Q: How can a nanobody hold on to a site where exposed hydrophobic side chains lie among charged groups, many of them acidic? The target is prophage pi2 protein 38.

Target sequence: MKLSEFAAVMNELGIPCRYRQFRKGEKPKPPYAVYYQDGEDNLNADNEAYHTIKSVTVELITDKKNEALEDTLKSLFNQNKLFFEFSDEMYIESEGLYQVIYDVSLI

Starting nanobody: QLQLVESGGGLVQAGGSLRLSCTASGSYSLMGWFRQGPGKEREFVAVISARNGRTYYVDSVKGRFTISRDNAKNTLYLQMNSLKSEDTAVYYCAAWVISRAQYAYWGKGTRVTVSS

A: It has to cover the greasy surface while leaving polar groups with partners or water. Nothing here comes from an assay: the structures and all effects on binding are a model's predictions. Numbering runs sequentially along each chain, not by an antibody scheme, and edits are always to the binder.

Q: What does S49N+A50V do? S49 rests on target F83, and A50 has no steady contact.

A: Predicted binding is weaker, and the start remains the working design. The model cannot place this variant reliably, so the cause is unclear.

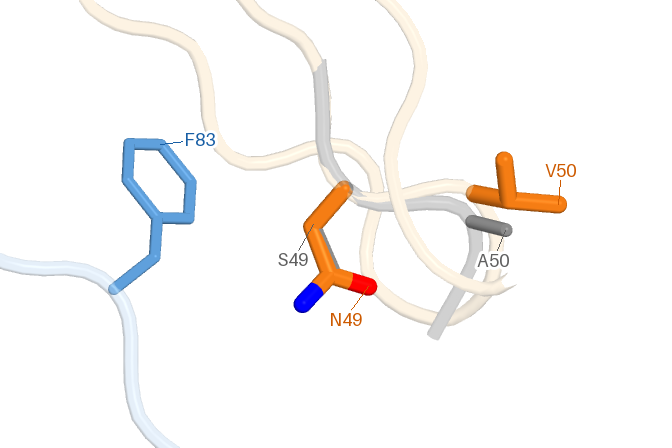
S49N+A50V laid onto the earlier pose near target F83, with old side chains gray, new ones orange and target residues blue. Throughout, dashed lines are the polar contacts of just the one model drawn; a bond that most other predictions lack is treated as absent in the text.

Q: And V47L+Y56Q+I98L? V47 touches target F83 and I107, and Y56 touches K81 and F83. I98 lies against target F83, F84, E85, D103 and V104, its backbone hydrogen-bonded to S55.

A: This is expected to hurt, and no dependable pose emerges. All three edits reshape the packing around target F83, which may matter, but none can be singled out.

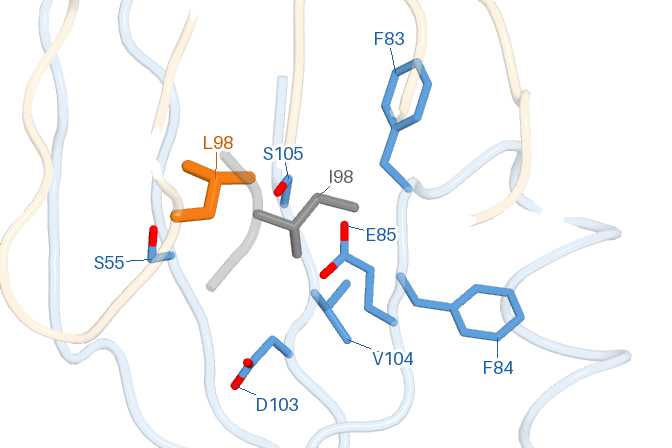
I98L with target S55, F83 to E85 and D103 to S105.

Q: What about R54K+Y56G? R54 hydrogen-bonds to target N78 and the L82 backbone and leans on F83, while Y56 covers K81 and F83.

A: It comes out behind in the prediction, without a settled pose. Lysine may not reproduce arginine's hydrogen bonds, and glycine removes an entire aromatic side chain.

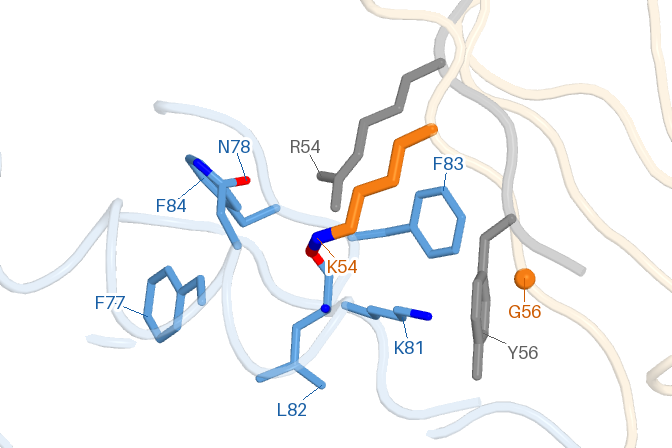
R54K+Y56G near target N78, K81, L82 and F83.

Q: How does S49N fare alone, replacing the serine on target F83?

A: It is computed to be unfavorable, and its placement is uncertain. The larger amide may fit poorly in this background.

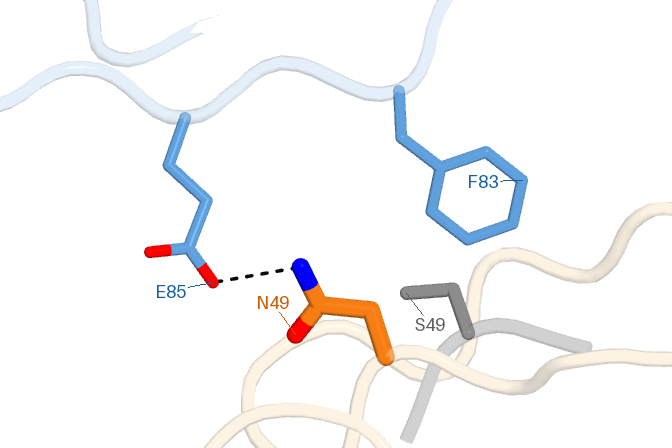
S49N beside target F83 and E85.

Q: What of S49N+A50V+N52D? Of the old residues, only S49 steadily touches the target, at F83.

A: Predicted binding is stronger, and this becomes the working design. N49 lies on target F83, while V50 and D52 make no steady contact. The pose shifts: the backbones of binder S99, R100 and A101 gain hydrogen bonds to target S55, D103 and D38 respectively, and I98 leaves target V104. Since S49N+A50V fell behind, N52D makes the difference in this combination, perhaps indirectly through loop shape.

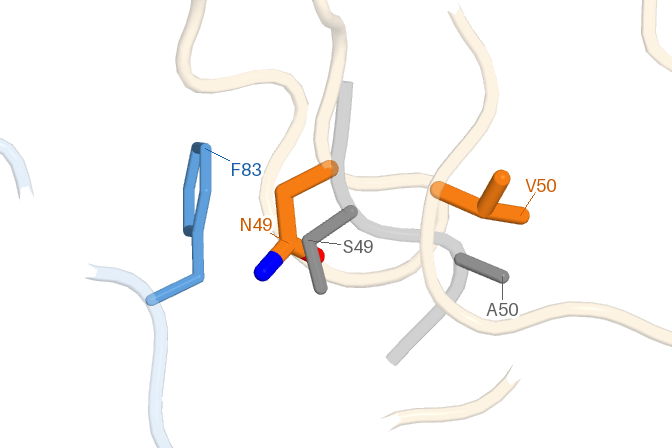
S49N+A50V beside target F83.

Q: What happens with V47W+N49I+Y56L? All three old residues touch target F83, with V47 also reaching I107 and Y56 reaching K81.

A: The variant is far less likely to bind, by the model, and has no trustworthy pose. Tryptophan may crowd a space that suits valine, though the other edits could contribute.

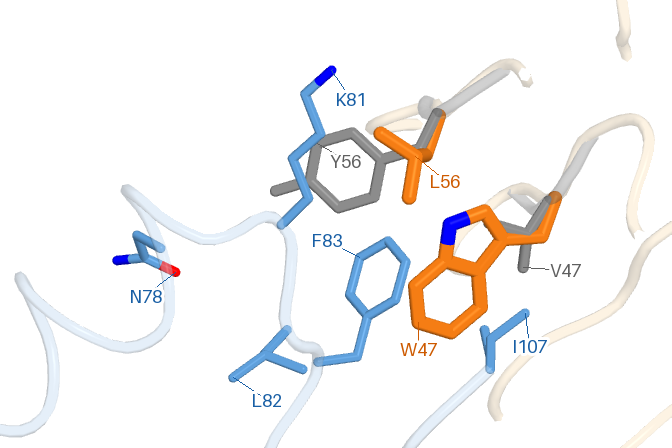
V47W+Y56L laid onto the earlier pose, near target K81, F83 and I107.

Q: And Q102R? In the working design, Q102 touches target S55 and S105 and hydrogen-bonds to both, reaching S55 through its backbone.

A: It comes out ahead in the prediction and is kept. R102 lies against target Y50. Binder D59 gains a salt bridge to target K81, and I98 regains its S55 bond and V104 contact, while the three recently gained backbone bonds disappear. A positive charge may suit this side of the site, which carries target D38 and D41.

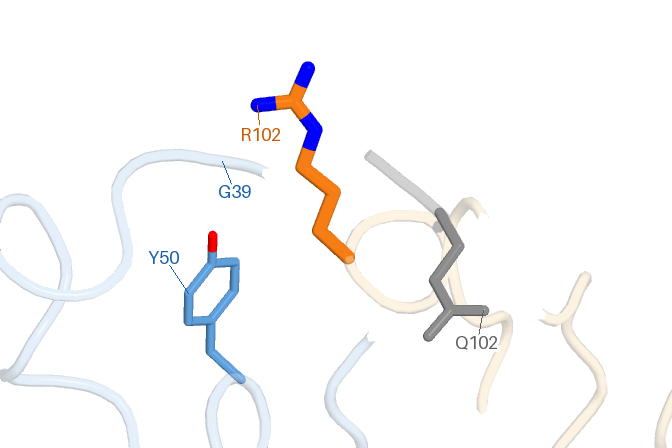
Q102R near target G39 and Y50, with the old binder laid onto the new pose.

Q: How about W96Y+V97K+S99N? W96 sits on target I53 and I107 and hydrogen-bonds to S105. V97 grazes target S55, and S99 touches D103.

A: These edits are expected to hurt badly, and the model finds no convincing arrangement. Losing the indole, which offers both a broad face and a hydrogen-bond donor, is one plausible cause.

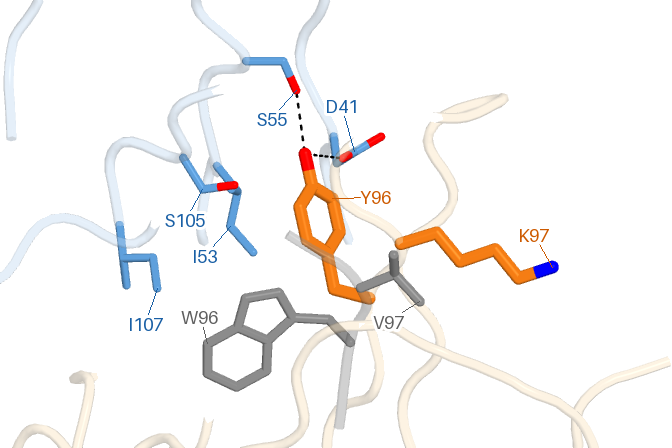
W96Y+V97K with target I53, S55, S105 and I107.

Q: What does R51K+A101G do? R51 has no steady contact at this stage. A101 touches target I53, K54 and S55, with a backbone bond to S55.

A: The pair is computed to be favorable, and both edits carry forward. K51 has no steady partner either, and G101 keeps only the backbone bond. Glycine might let the loop settle more easily, but the contacts neither explain the gain nor separate the edits.

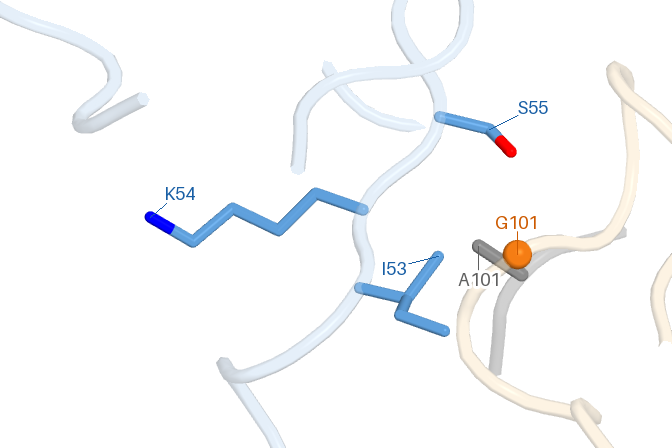
A101G beside target I53, K54 and S55.

Q: And G101A+R102E? G101 has that bond to target S55, and R102 now only brushes target D38, D41, Y50 and I53.

A: Predicted binding is much weaker, with no reliable pose. Alanine was tolerated in earlier working designs, so suspicion falls on glutamate, which the target's aspartates could repel.

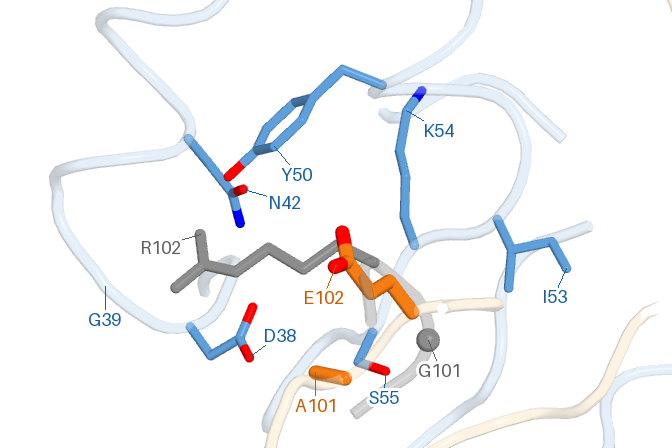
G101A+R102E laid onto the earlier pose, near target D38, Y50, I53 and S55.

Q: What about Y56E+S99Y+R100T? Y56 covers target K81 and F83, S99 touches D103, and the R100 backbone bonds to S55.

A: It falls far behind in the prediction. E56 keeps the same neighbors, and Y99 touches target D103 and makes a backbone bond to S55, which T100 only skims. The pose shifts, taking binder F34 and W106 off target T52. A carboxylate is probably a poor substitute for a ring against F83, though that edit is not isolated.

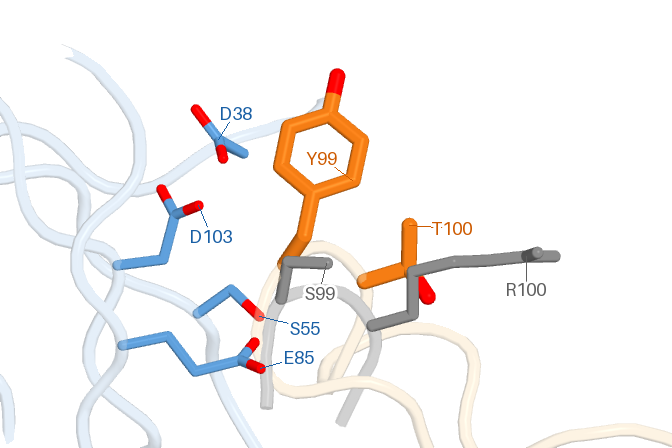
S99Y+R100T with target D38, S55, E85 and D103.

Q: How does W96V+R102Y fare? W96 engages target I53, S105 and I107, whereas R102 has just its glancing contacts.

A: It is computed to be strongly unfavorable, and its position is unresolved. Valine probably cannot span the surface that tryptophan covers, and tyrosine gives up the positive charge.

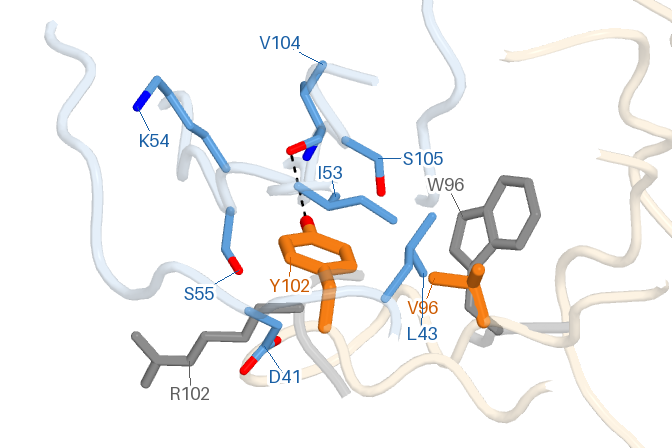
W96V+R102Y near target D41, I53, S55 and S105.

Q: And R54L+G101I? R54 bonds to target N78 and leans on F83, while the G101 backbone bonds to S55.

A: By the model, binding is much less likely. L54 keeps target F83 but loses N78, and I101 touches target G39, E40, D41, I53 and S55. Binder W106 gains a hydrogen bond to D41, yet positions 100 and 101 both lose theirs to S55. The added contacts apparently cannot repay the lost bonds.

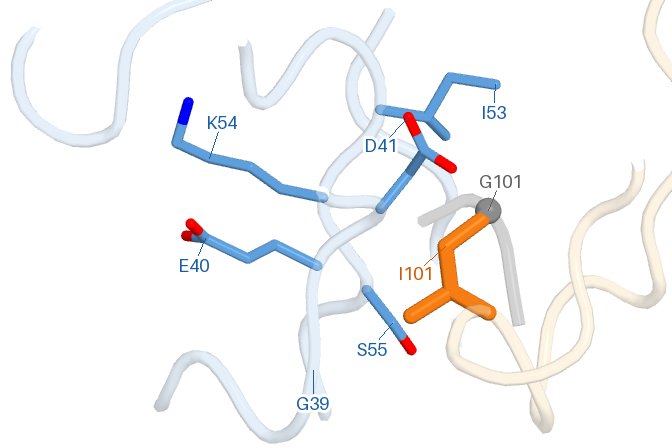
G101I among target G39 to D41 and I53 to S55.

Q: What does R102Q do, replacing the arginine that brushes target D38, D41, Y50 and I53?

A: Restoring glutamine is expected to hurt. Q102 makes only faint contact with target D38, I53 and S55. Neither residue is closely packed here, which suggests that arginine contributes through longer-range attraction to the acidic surface.

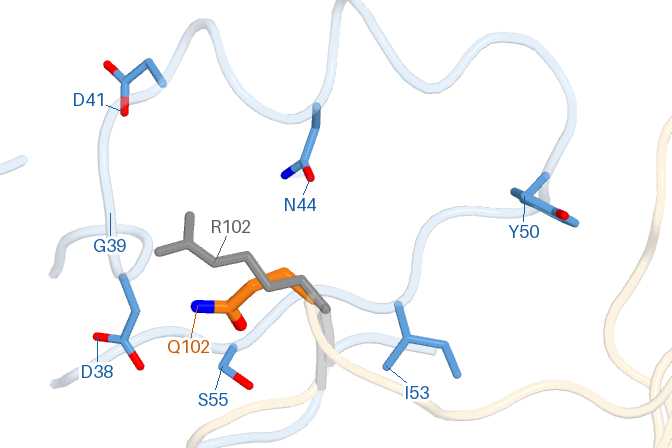
R102Q near target D38, D41, Y50, I53 and S55.

Q: What of Y56V+S99K? Y56 lies on target K81 and F83, and S99 on D103.

A: Predicted binding is far weaker. Both new residues keep those partners, and the K99 backbone bonds to target S55. In a shifted pose, binder K51 pairs with target E85, R42 meets target Y50, and F34 trades target T52 for H51. However, R100 and G101 lose their S55 bonds. That loss, or valine's smaller cover over F83, may outweigh the new salt bridge.

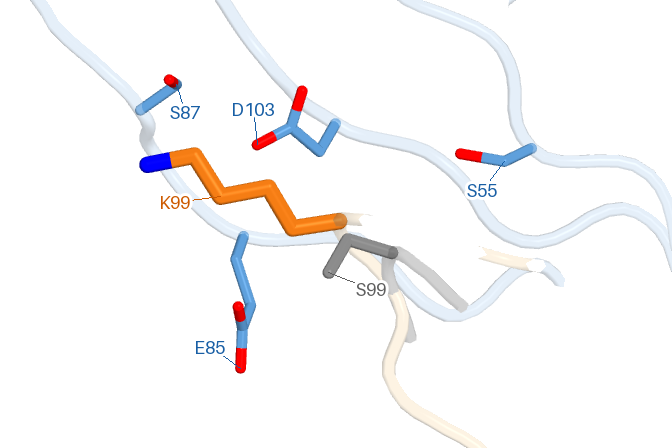
S99K with target S55, E85, S87 and D103.

Q: And I98T+R102H? I98 touches target F83 to E85 and D103 to S105, with a backbone bond to S55. R102 skims the surface around target D38.

A: A large loss is predicted, with no clear pose. Threonine puts a hydroxyl where a hydrocarbon was packed, and histidine is mostly uncharged at neutral pH. Either could be responsible.

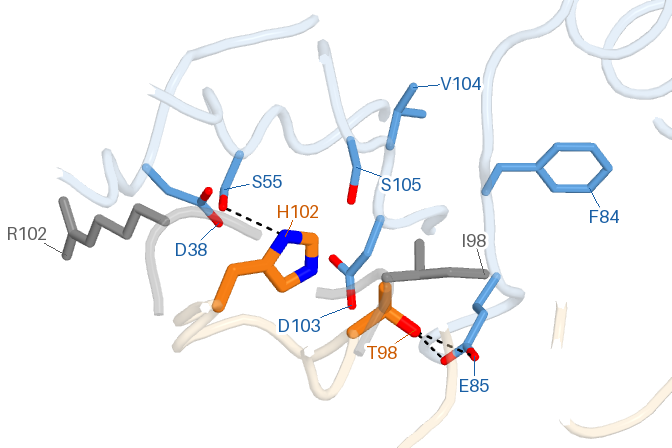
I98T+R102H near target D38, S55, F84, E85 and D103 to S105.

Q: How about R54S+G101E? R54 meets target N78 and F83, and G101 bonds to S55.

A: This comes out far behind, and the model cannot settle on a placement. Serine is probably too short to reach N78, while glutamate adds bulk and negative charge near an acidic stretch of the target.

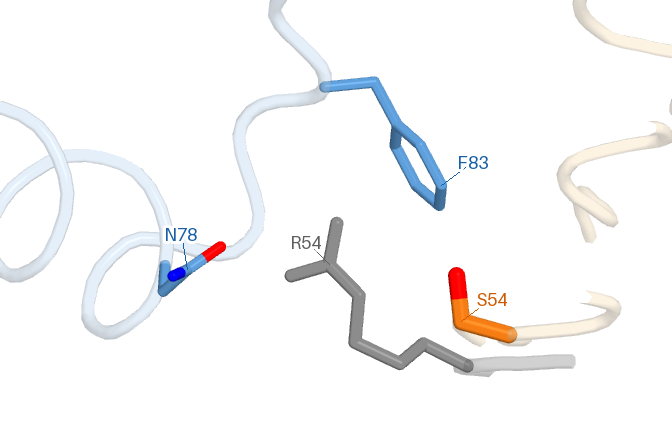
R54S beside target N78 and F83.

Q: What happens with T55F+I98Y+R100T? Binder T55 grazes target F83, I98 nestles between the strands bearing F84 and V104, and the I98 and R100 backbones bond to target S55.

A: The combination is expected to hurt greatly, and no credible pose results. Tyrosine may be too large for the isoleucine's place, but the three effects cannot be separated.

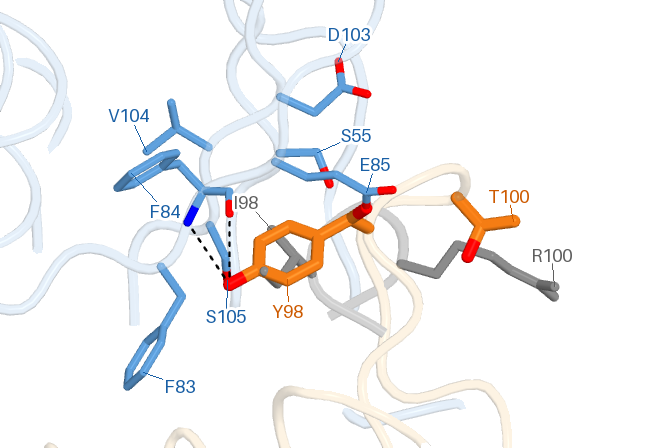
I98Y+R100T with target S55, F83 to E85 and D103 to S105.

Q: Which design ranks highest overall?

A: The one carrying S49N+A50V+R51K+N52D+A101G+Q102R. Its predicted binding is far stronger than the start's, with moderate confidence in the modelled interface.

Its sequence: QLQLVESGGGLVQAGGSLRLSCTASGSYSLMGWFRQGPGKEREFVAVINVKDGRTYYVDSVKGRFTISRDNAKNTLYLQMNSLKSEDTAVYYCAAWVISRGRYAYWGKGTRVTVSS

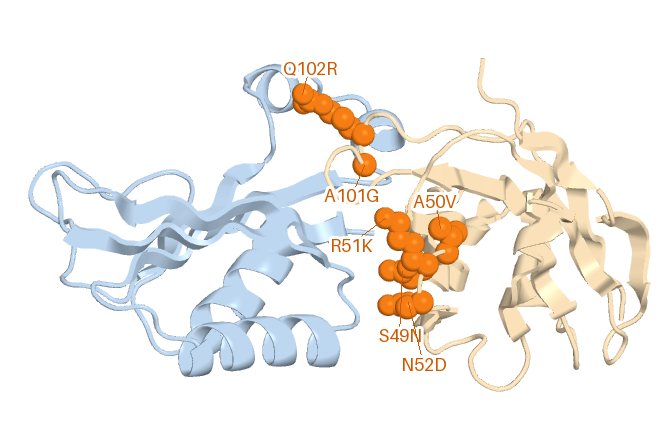
The whole final complex, with the target pale blue, the binder pale orange and side chains that differ from the start as orange spheres.

Q: So what does this target want from a binder?

A: The predictions favor covering two hydrophobic areas. Target F83 is surrounded by binder L30, V47, N49, R54, Y56 and I98, while target I53 and I107 are shared among binder F34, F44, V47, W96 and W106. The preferred side chains appear to be tryptophan at 96, an aromatic ring at 56, and compact branched hydrocarbons at 47 and 98, although that evidence comes from combined edits.

Around this core they favor polar partners: binder R54 for target N78, D59 for target K81, and backbone bonds from I98, R100 and G101 to target S55. A small residue seems to suit 101. The best-isolated preferences are arginine over glutamine at 102 and, alongside N49 and V50, aspartate at 52, though neither makes firm contact in the final design.

The predictions argue against shrinking binder 54, 56 or 96, enlarging 47, 98 or 101, and placing acidic side chains at 101 or 102, near the target's own aspartates.